Talking a nanobody onto a WYL domain protein, one replacement at a time

Our target is a WYL domain-containing protein from the bacterium Acinetobacter bouvetii, possibly just one domain of it, and our binder is a nanobody. The structures and the effects on binding are all computed, by a model that predicts the complex and judges its interface; nothing here is measured. Residues are numbered sequentially along each chain.

Target sequence: MQFAHDPEILMQLEEDEGIWFGKHKQEVLVSVRPEVALYFKQRHLFPEQSIEQEDAAGTLLIRCQIRHEMQLLPLVRFWIPYIKIIQPAHFQQKMEQDLQQYLLPVV

Starting binder sequence: EVQLVESGGGLVQAGGSLRLSCVASGIIISEYIIAWYRQPPGNERDWVATISASSTYYADSVKGRFTVSRDNAKNTLYLQMNSLEPEDTATYYCWDDYSSIWGQGTLVTVSS

Predicted starting complex, target first:
């Protein structure tokens, strides 16, 4: 089985609202450790990103609105271990399960 | 050394109220992002509420029934739970985002 990489589909994946039209927004809270916080202060990297709080250690609480997990999880994976998903908890659990699977021996 | 100790769990009838406490040491609770989670029997942990220095955030399932607050003088976080339902039965944990420390948990059982 072969999937064609359609350039129009790839371009739509880069447009937050265009590819996810008709999906309901869900609120996400993430924490961003100080090691990478500057990138989130300088740019809106999550959809509808709002920095709600910076704690005494420099950890950010960020709220965002997503329509699909692909708007969230790739960036969280890129920044492992510096971003945690506070809510919804099932996204953080998915990340942890994937990491546990990654650590299993390849036979 | 950061420690979080939950208390206040117990058996309560549906429609009742209960207040949970999370006493912190090793951090100043008003300066950090702290959250409540719960783990229903046989299920994974679910997020309940988060408090920051300026704001509180709640899961949809508890909005209007649960309130997070803190007493900075006692370095204690509270979860006021009203209009309890059998579905609220779980072990409740507080969690400190900075240290990634979990408390030991306190069991809440809501009987019908």

Let's look at how the starting design is modelled to sit. In the first binding loop, CDR1, binder Glu31 pairs backbone to backbone with target Ala56, and binder Ile33 rests against target Leu61. In CDR2, Ser52 lies on target Gln53, while Tyr57 covers target Leu29, Leu61 and Arg63 and hydrogen-bonds to target Glu52. In CDR3, Trp95 leans on target Lys84 and Ile86, Ser100 hydrogen-bonds to Lys84, and Asp97 sits uneasily near target Asp55, negative beside negative. The framework helps too: Tyr37 bonds to the backbone of target Ile86, Arg45 reaches Gln93 through its own backbone, and Trp47 covers Leu29 and Gln87. This is our first incumbent, the design each variant must beat.

We begin with E31D/S55G/Y57F/D97V, touching all three loops. This variant's predicted binding to the target parallels the incumbent's. Asp31 keeps the backbone pairing with target Ala56. Gly55 gains a backbone hydrogen bond to target Gln53, but Phe57 has no hydroxyl and gives up the bond to target Glu52. Val97 removes the charge near target Asp55, yet makes only light contact with Ser31, Thr59 and Ile86. Gains and losses may simply offset. The incumbent stays.

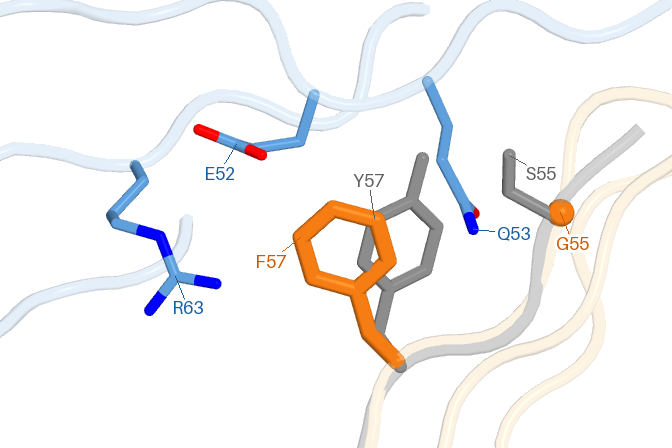
Binder replacements Y57F and S55G near target Glu52, Gln53 and Arg63, with the old binder laid onto the new pose; old side chains are gray, new ones orange and target residues blue. Only one of the repeated predictions is pictured each time, with dashes for its possible hydrogen bonds; only those that persist from model to model count as bonds in the text.

Next, S100R alone, in CDR3. The likely effect of S100R is that binding gets weaker, by the model's prediction. Ser100 was hydrogen-bonded to target Lys84. Arg100 brings a positive charge towards that positive residue, a possible cost, but the model gives no trustworthy placement, so the contacts cannot settle the reason. The incumbent stays.

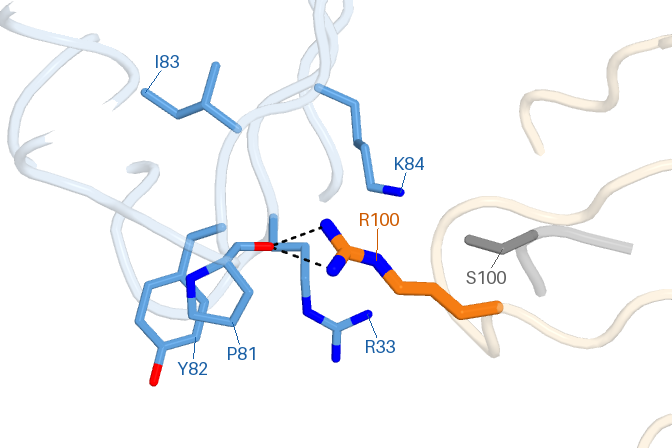
Binder replacement S100R near target Arg33, Pro81, Tyr82, Ile83 and Lys84.

Now S55N/Y57L/Y98R/S100R, two replacements in CDR2 and two in CDR3. Following these, binding to the target is predicted to be enhanced. Ser55 had no steady partner; Asn55 hydrogen-bonds to target Gln53 and to the backbone of Glu52. Leu57 is smaller than Tyr57 and now lies against Glu52 and Gln53. Arg98 and Arg100 both sit near target Arg33, like charges together, but Arg100 also bonds to the backbone of target Pro81. Asn55's polar side chain probably suits this polar patch, though the four changes arrive together and the credit can't be divided. Notice that Arg100, unfavorable alone, is tolerated in this company. All four are carried forward.

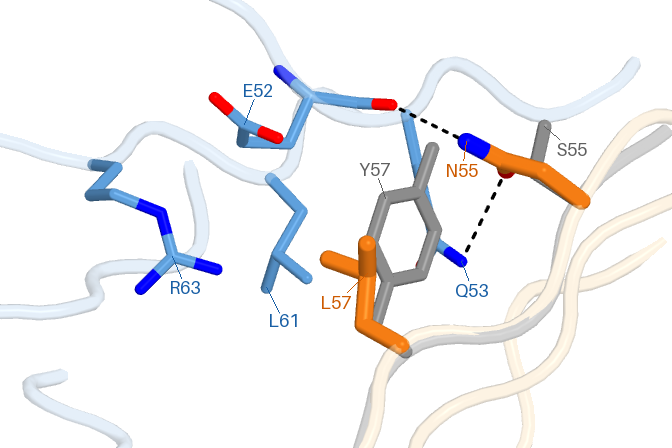
Binder replacements Y57L and S55N near target Glu52, Gln53, Leu61 and Arg63, with the old binder laid onto the new pose.

On that new incumbent we try E31D/D97L. If both replacements are made, the binder is expected to bind the target better. Asp31 keeps the backbone pairing with Ala56. Asp97 had a hydrogen bond to target Ser31; Leu97 gives that up for light contact with Ser31, Leu61, Lys84 and Ile86. A greasy side chain probably fits beside Leu61 and Ile86 better than a charged one. Elsewhere, binder Thr50 gains a hydrogen bond to Gln53, while Arg100 loses its contacts with Pro81 and Lys84. The pair isn't separated, so neither change earns sole credit. Both are kept.

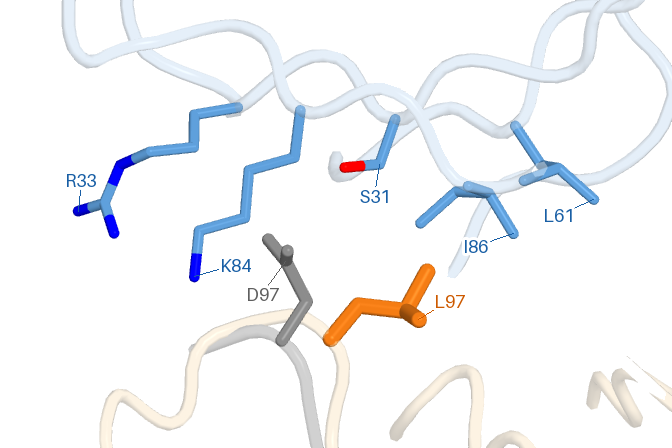
Binder replacement D97L near target Ser31, Arg33, Leu61, Lys84 and Ile86.

Back to CDR2, with N55W. Grafting N55W onto the incumbent is predicted to loosen its grip on the target badly. Asn55 was bonding to Gln53 and the backbone of Glu52. Trp55 is far bulkier and less polar, so it probably can't stand in for that bonding, and the model cannot place it with confidence. Asn55 stays.

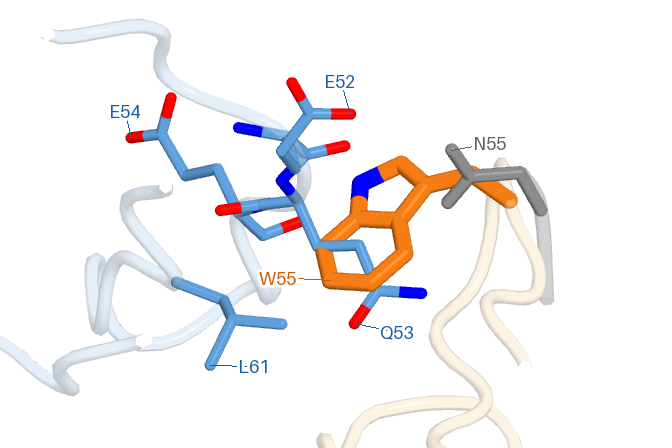
Binder replacement N55W near target Glu52, Gln53, Glu54 and Leu61, with the variant laid onto the earlier design's pose.

In CDR1, consider D31H. The D31H variant's binding to the target is predicted to parallel the incumbent's. His31 loses some side-chain contact with target Ala56 but keeps the backbone pairing, which any residue's backbone can in principle offer. That may be why the swap costs so little. Asp31 stays.

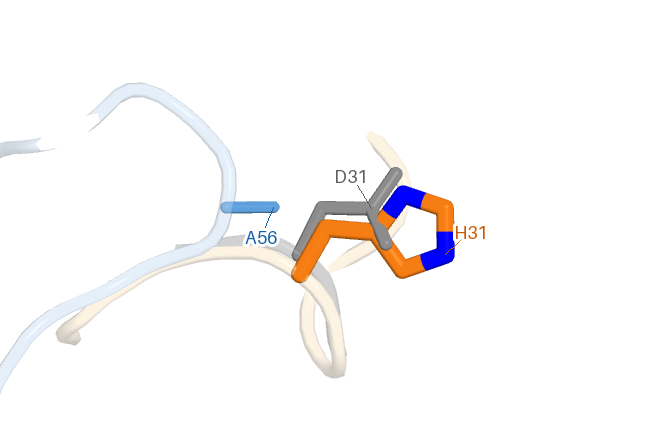
Binder replacement D31H near target Ala56.

A broader variant follows: D31Y/I51V/S52A/L97K. The likely effect, on the model's account, is that binding gets much weaker. Asp31 had paired with Ala56, Ser52 had rested on Gln53, and Leu97 had sat near Ile86 and Lys84. None of the four new residues is placed reliably. Lys97 would bring a positive charge near target Lys84, one plausible problem, but no single replacement can be blamed. The incumbent stays.

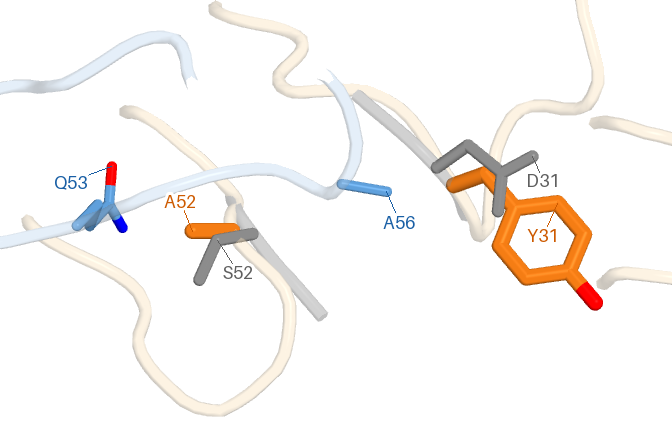
Binder replacements D31Y and S52A near target Gln53 and Ala56, with the variant laid onto the earlier design's pose.

Then a single change in CDR1, Y32H. Following Y32H, predicted binding to the target is enhanced. Tyr32 lay against target Ala57; His32 only grazes target Asp55. The interesting gains are next door: binder Arg98 now forms a salt bridge with Asp55 and a backbone hydrogen bond to Arg33. Perhaps the smaller His32 leaves Arg98 freer to settle there. Here the change stands alone, so the credit is its own. His32 is carried forward.

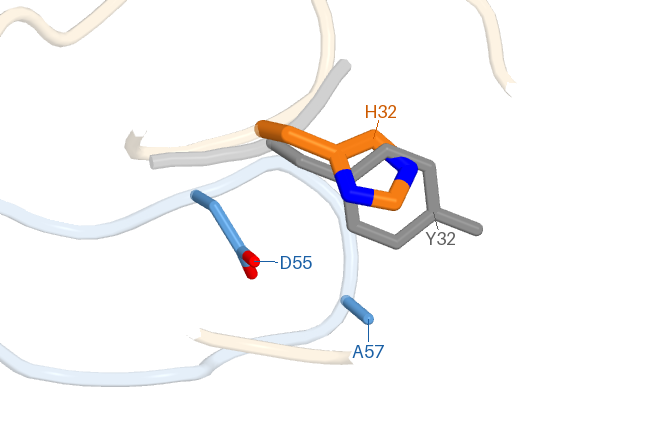
Binder replacement Y32H near target Asp55 and Ala57.

One position along sits I33R. If I33R is made, the binder is predicted to bind the target far worse. Ile33 is snug against target Gln53, Glu54 and Asp55. You might hope that a positive charge would please those two acids, but the model finds no dependable position for Arg33. Its greater length and charge probably suit this spot poorly. Ile33 stays.

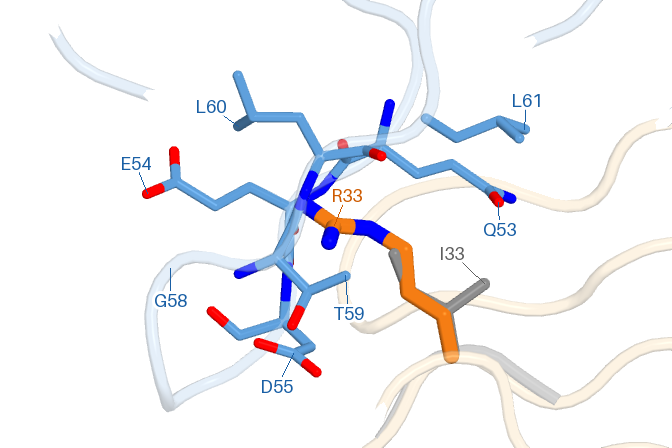
Binder replacement I33R near target Gln53, Glu54, Asp55, Gly58, Thr59, Leu60 and Leu61, with the variant laid onto the earlier design's pose.

In CDR2 we take S52N. Grafting S52N onto the incumbent leaves its predicted grip on the target unchanged. Asn52 still covers Gln53 and adds a hydrogen bond to the backbone of Glu54, but neighboring Asn55 loses its bond to the backbone of Glu52. One polar contact seems to be traded for another. Ser52 stays.

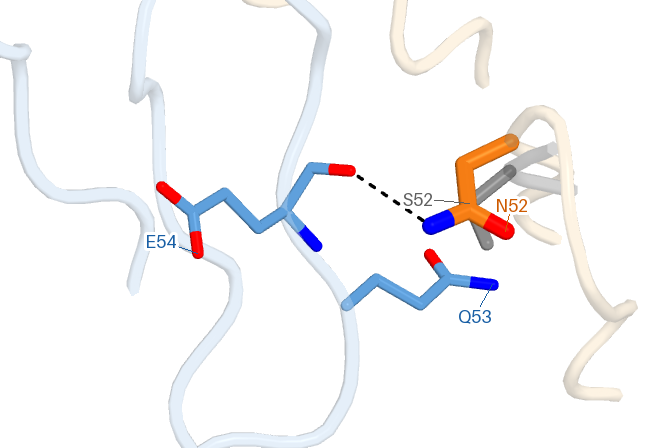
Binder replacement S52N near target Gln53 and Glu54.

Now D31V/S52G/R98N/R100Q. This variant's predicted binding to the target underperforms the incumbent's. Val31 preserves the pairing with Ala56. Asn98 finds Thr59 but, being uncharged, cannot keep the salt bridge with Asp55. Gln100 still touches Lys84 but loses the bond to the backbone of Pro81. Losing the charge opposite Asp55 is a likely contributor, though four changes share the result. The incumbent stays.

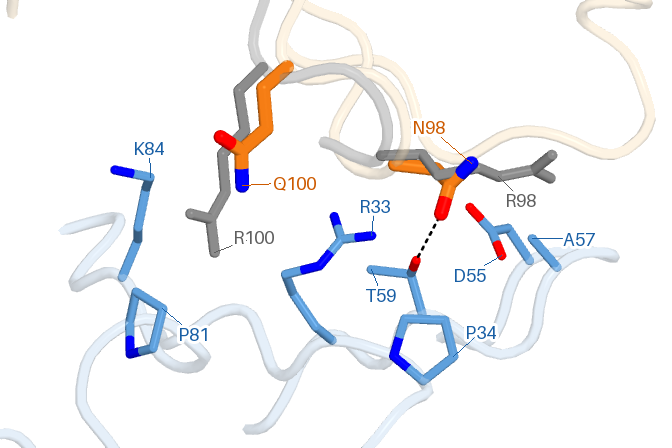
Binder replacements R98N and R100Q near target Arg33, Pro34, Asp55, Ala57, Thr59, Pro81 and Lys84.

Next comes I51Y/N55V/L57K/L97R. The likely effect of this set is that binding gets much weaker, again as a prediction. Asn55 had its hydrogen bonds, Leu57 its place on Glu52 and Gln53, and Leu97 its contact with Ser31. The model places none of the new residues securely. Val55 has no polar side chain to replace Asn55's bonding, a plausible part of the loss, but the share of each change is unknown. The incumbent stays.

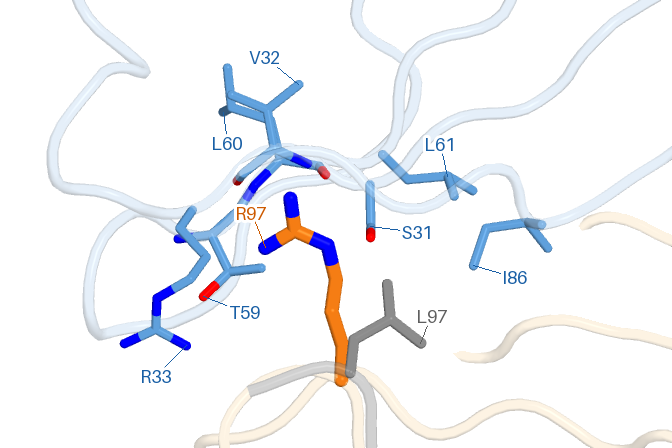
Binder replacement L97R near target Ser31, Val32, Arg33, Thr59, Leu60, Leu61 and Ile86, with the variant laid onto the earlier design's pose.

A smaller pairing is N55F/L97I. Following it, predicted binding to the target is greatly reduced. Phe55, like Trp55 before it, is large and cannot hydrogen-bond as Asn55 did. Ile97 is close in character to Leu97, so position 55 is the likelier culprit, but the pair was never split and neither residue is placed with confidence. The incumbent stays.

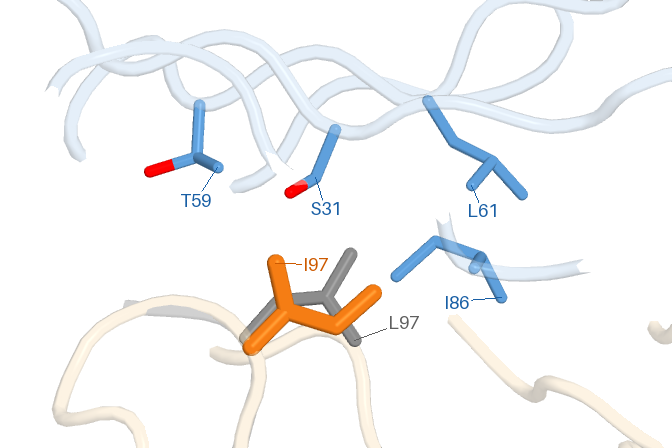
Binder replacement L97I near target Ser31, Thr59, Leu61 and Ile86.

At the edge of CDR2 we have T56V. If T56V is made, the binder is predicted to bind the target equally well. Thr56 only brushes Gln53, and so does Val56. A side chain with so little contact probably has little to lose. Thr56 stays.

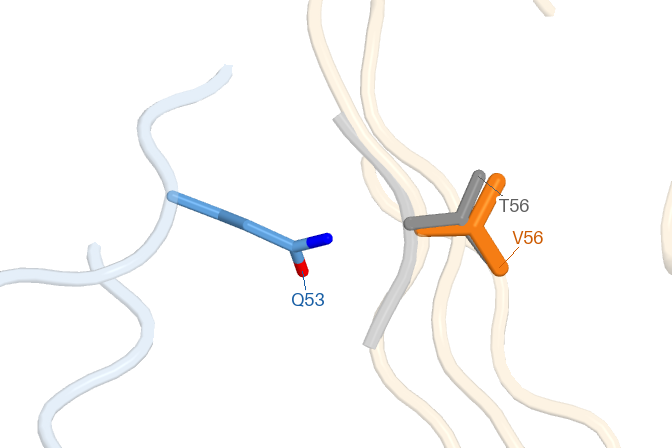
Binder replacement T56V near target Gln53.

Consider I33V/I51V/S52F/R100N. Grafting these onto the incumbent is predicted to loosen its grip on the target severely. Phe52 spreads over Gln53, Glu54, Asp55, Thr59, Leu60 and Leu61, which sounds attractive. But the whole pose shifts: Asp31 loses its pairing with Ala56, Val33 merely skims Asp55, and Asn100 turns to target Glu96. Phe52's bulk may force the move, though the other changes could contribute. More contact for one residue does not guarantee a better interface. The incumbent stays.

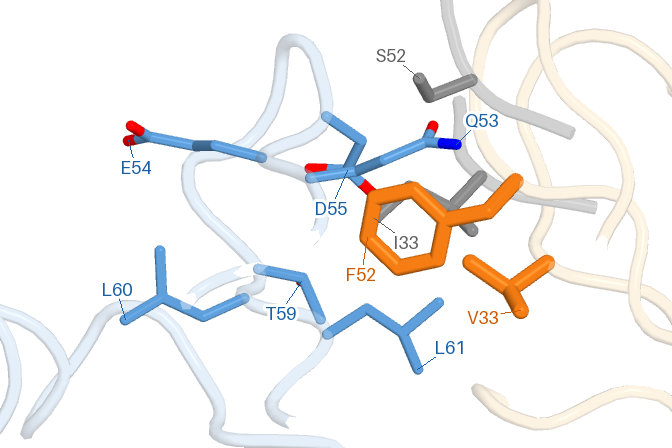
Binder replacements S52F and I33V near target Gln53, Glu54, Asp55, Thr59, Leu60 and Leu61.

And D31L/I33W/R98Y/R100T. This variant's predicted binding to the target falls far below the incumbent's. Ile33 had its close fit, Arg98 its salt bridge with Asp55, and Arg100 its bond to the backbone of Pro81. Tyr98 and Thr100 carry no positive charge, and Trp33 is much larger than Ile33. Any of these could hurt, but no new residue has a reliable position, so the blame stays shared. The incumbent stays.

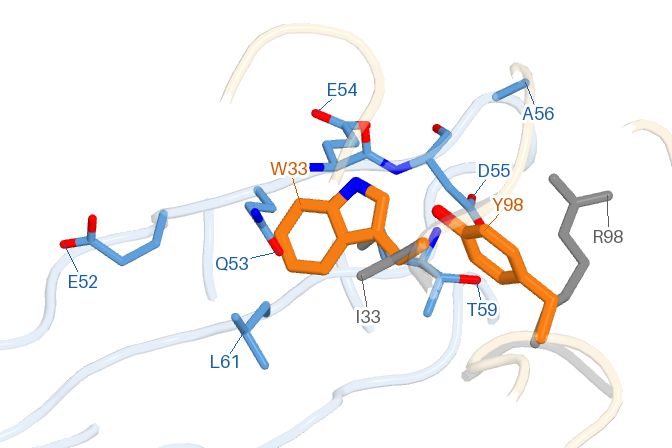
Binder replacements I33W and R98Y near target Glu52, Gln53, Glu54, Asp55, Ala56, Thr59 and Leu61, with the variant laid onto the earlier design's pose.

So the best design overall is the one that took Y32H, carrying E31D/Y32H/S55N/Y57L/D97L/Y98R/S100R relative to the start. It is predicted to bind far better than the starting design.

Final binder sequence: EVQLVESGGGLVQAGGSLRLSCVASGIIISDHIIAWYRQPPGNERDWVATISASNTLYADSVKGRFTVSRDNAKNTLYLQMNSLEPEDTATYYCWDLRSRIWGQGTLVTVSS

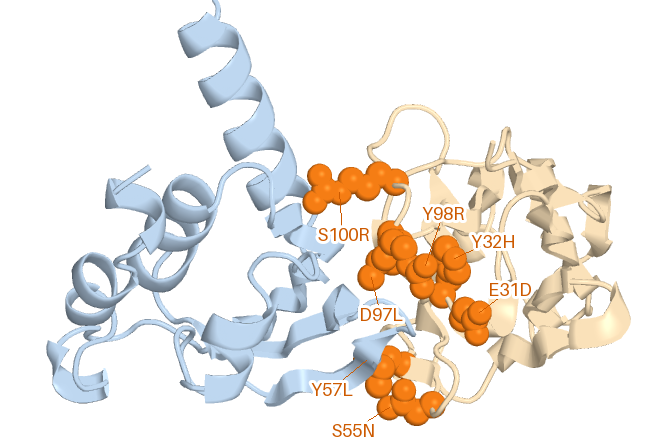
The whole final complex, with the target in pale blue, the binder in pale orange, and the side chains that differ from the start as orange spheres.

What, then, does this target want from a binder? The predictions favor a polar, hydrogen-bonding Asn55 facing target Glu52 and Gln53; Trp there fails alone, and Phe and Val fail in company. They favor a compact, greasy Ile33 against Gln53, Glu54 and Asp55, and warn clearly against Arg. They favor His32 over Tyr32, and a positive Arg98 to meet Asp55, although position 98 was never tested alone. Leu57 and Leu97 belong to the best design, but their separate worth is unproven; Lys57, and Lys or Arg at 97, appear only in variants that fare far worse. Arg100 depends on its surroundings: unfavorable alone at the start, part of a successful group later. Position 31 is forgiving as long as its backbone keeps hold of Ala56, and position 56 hardly matters. At position 52, Ser and Asn do equally well, while a bulky Phe comes with a shifted pose. Above all, the predictions favor keeping the polar contacts along Glu52 to Asp55, and avoiding bulk that might disturb them.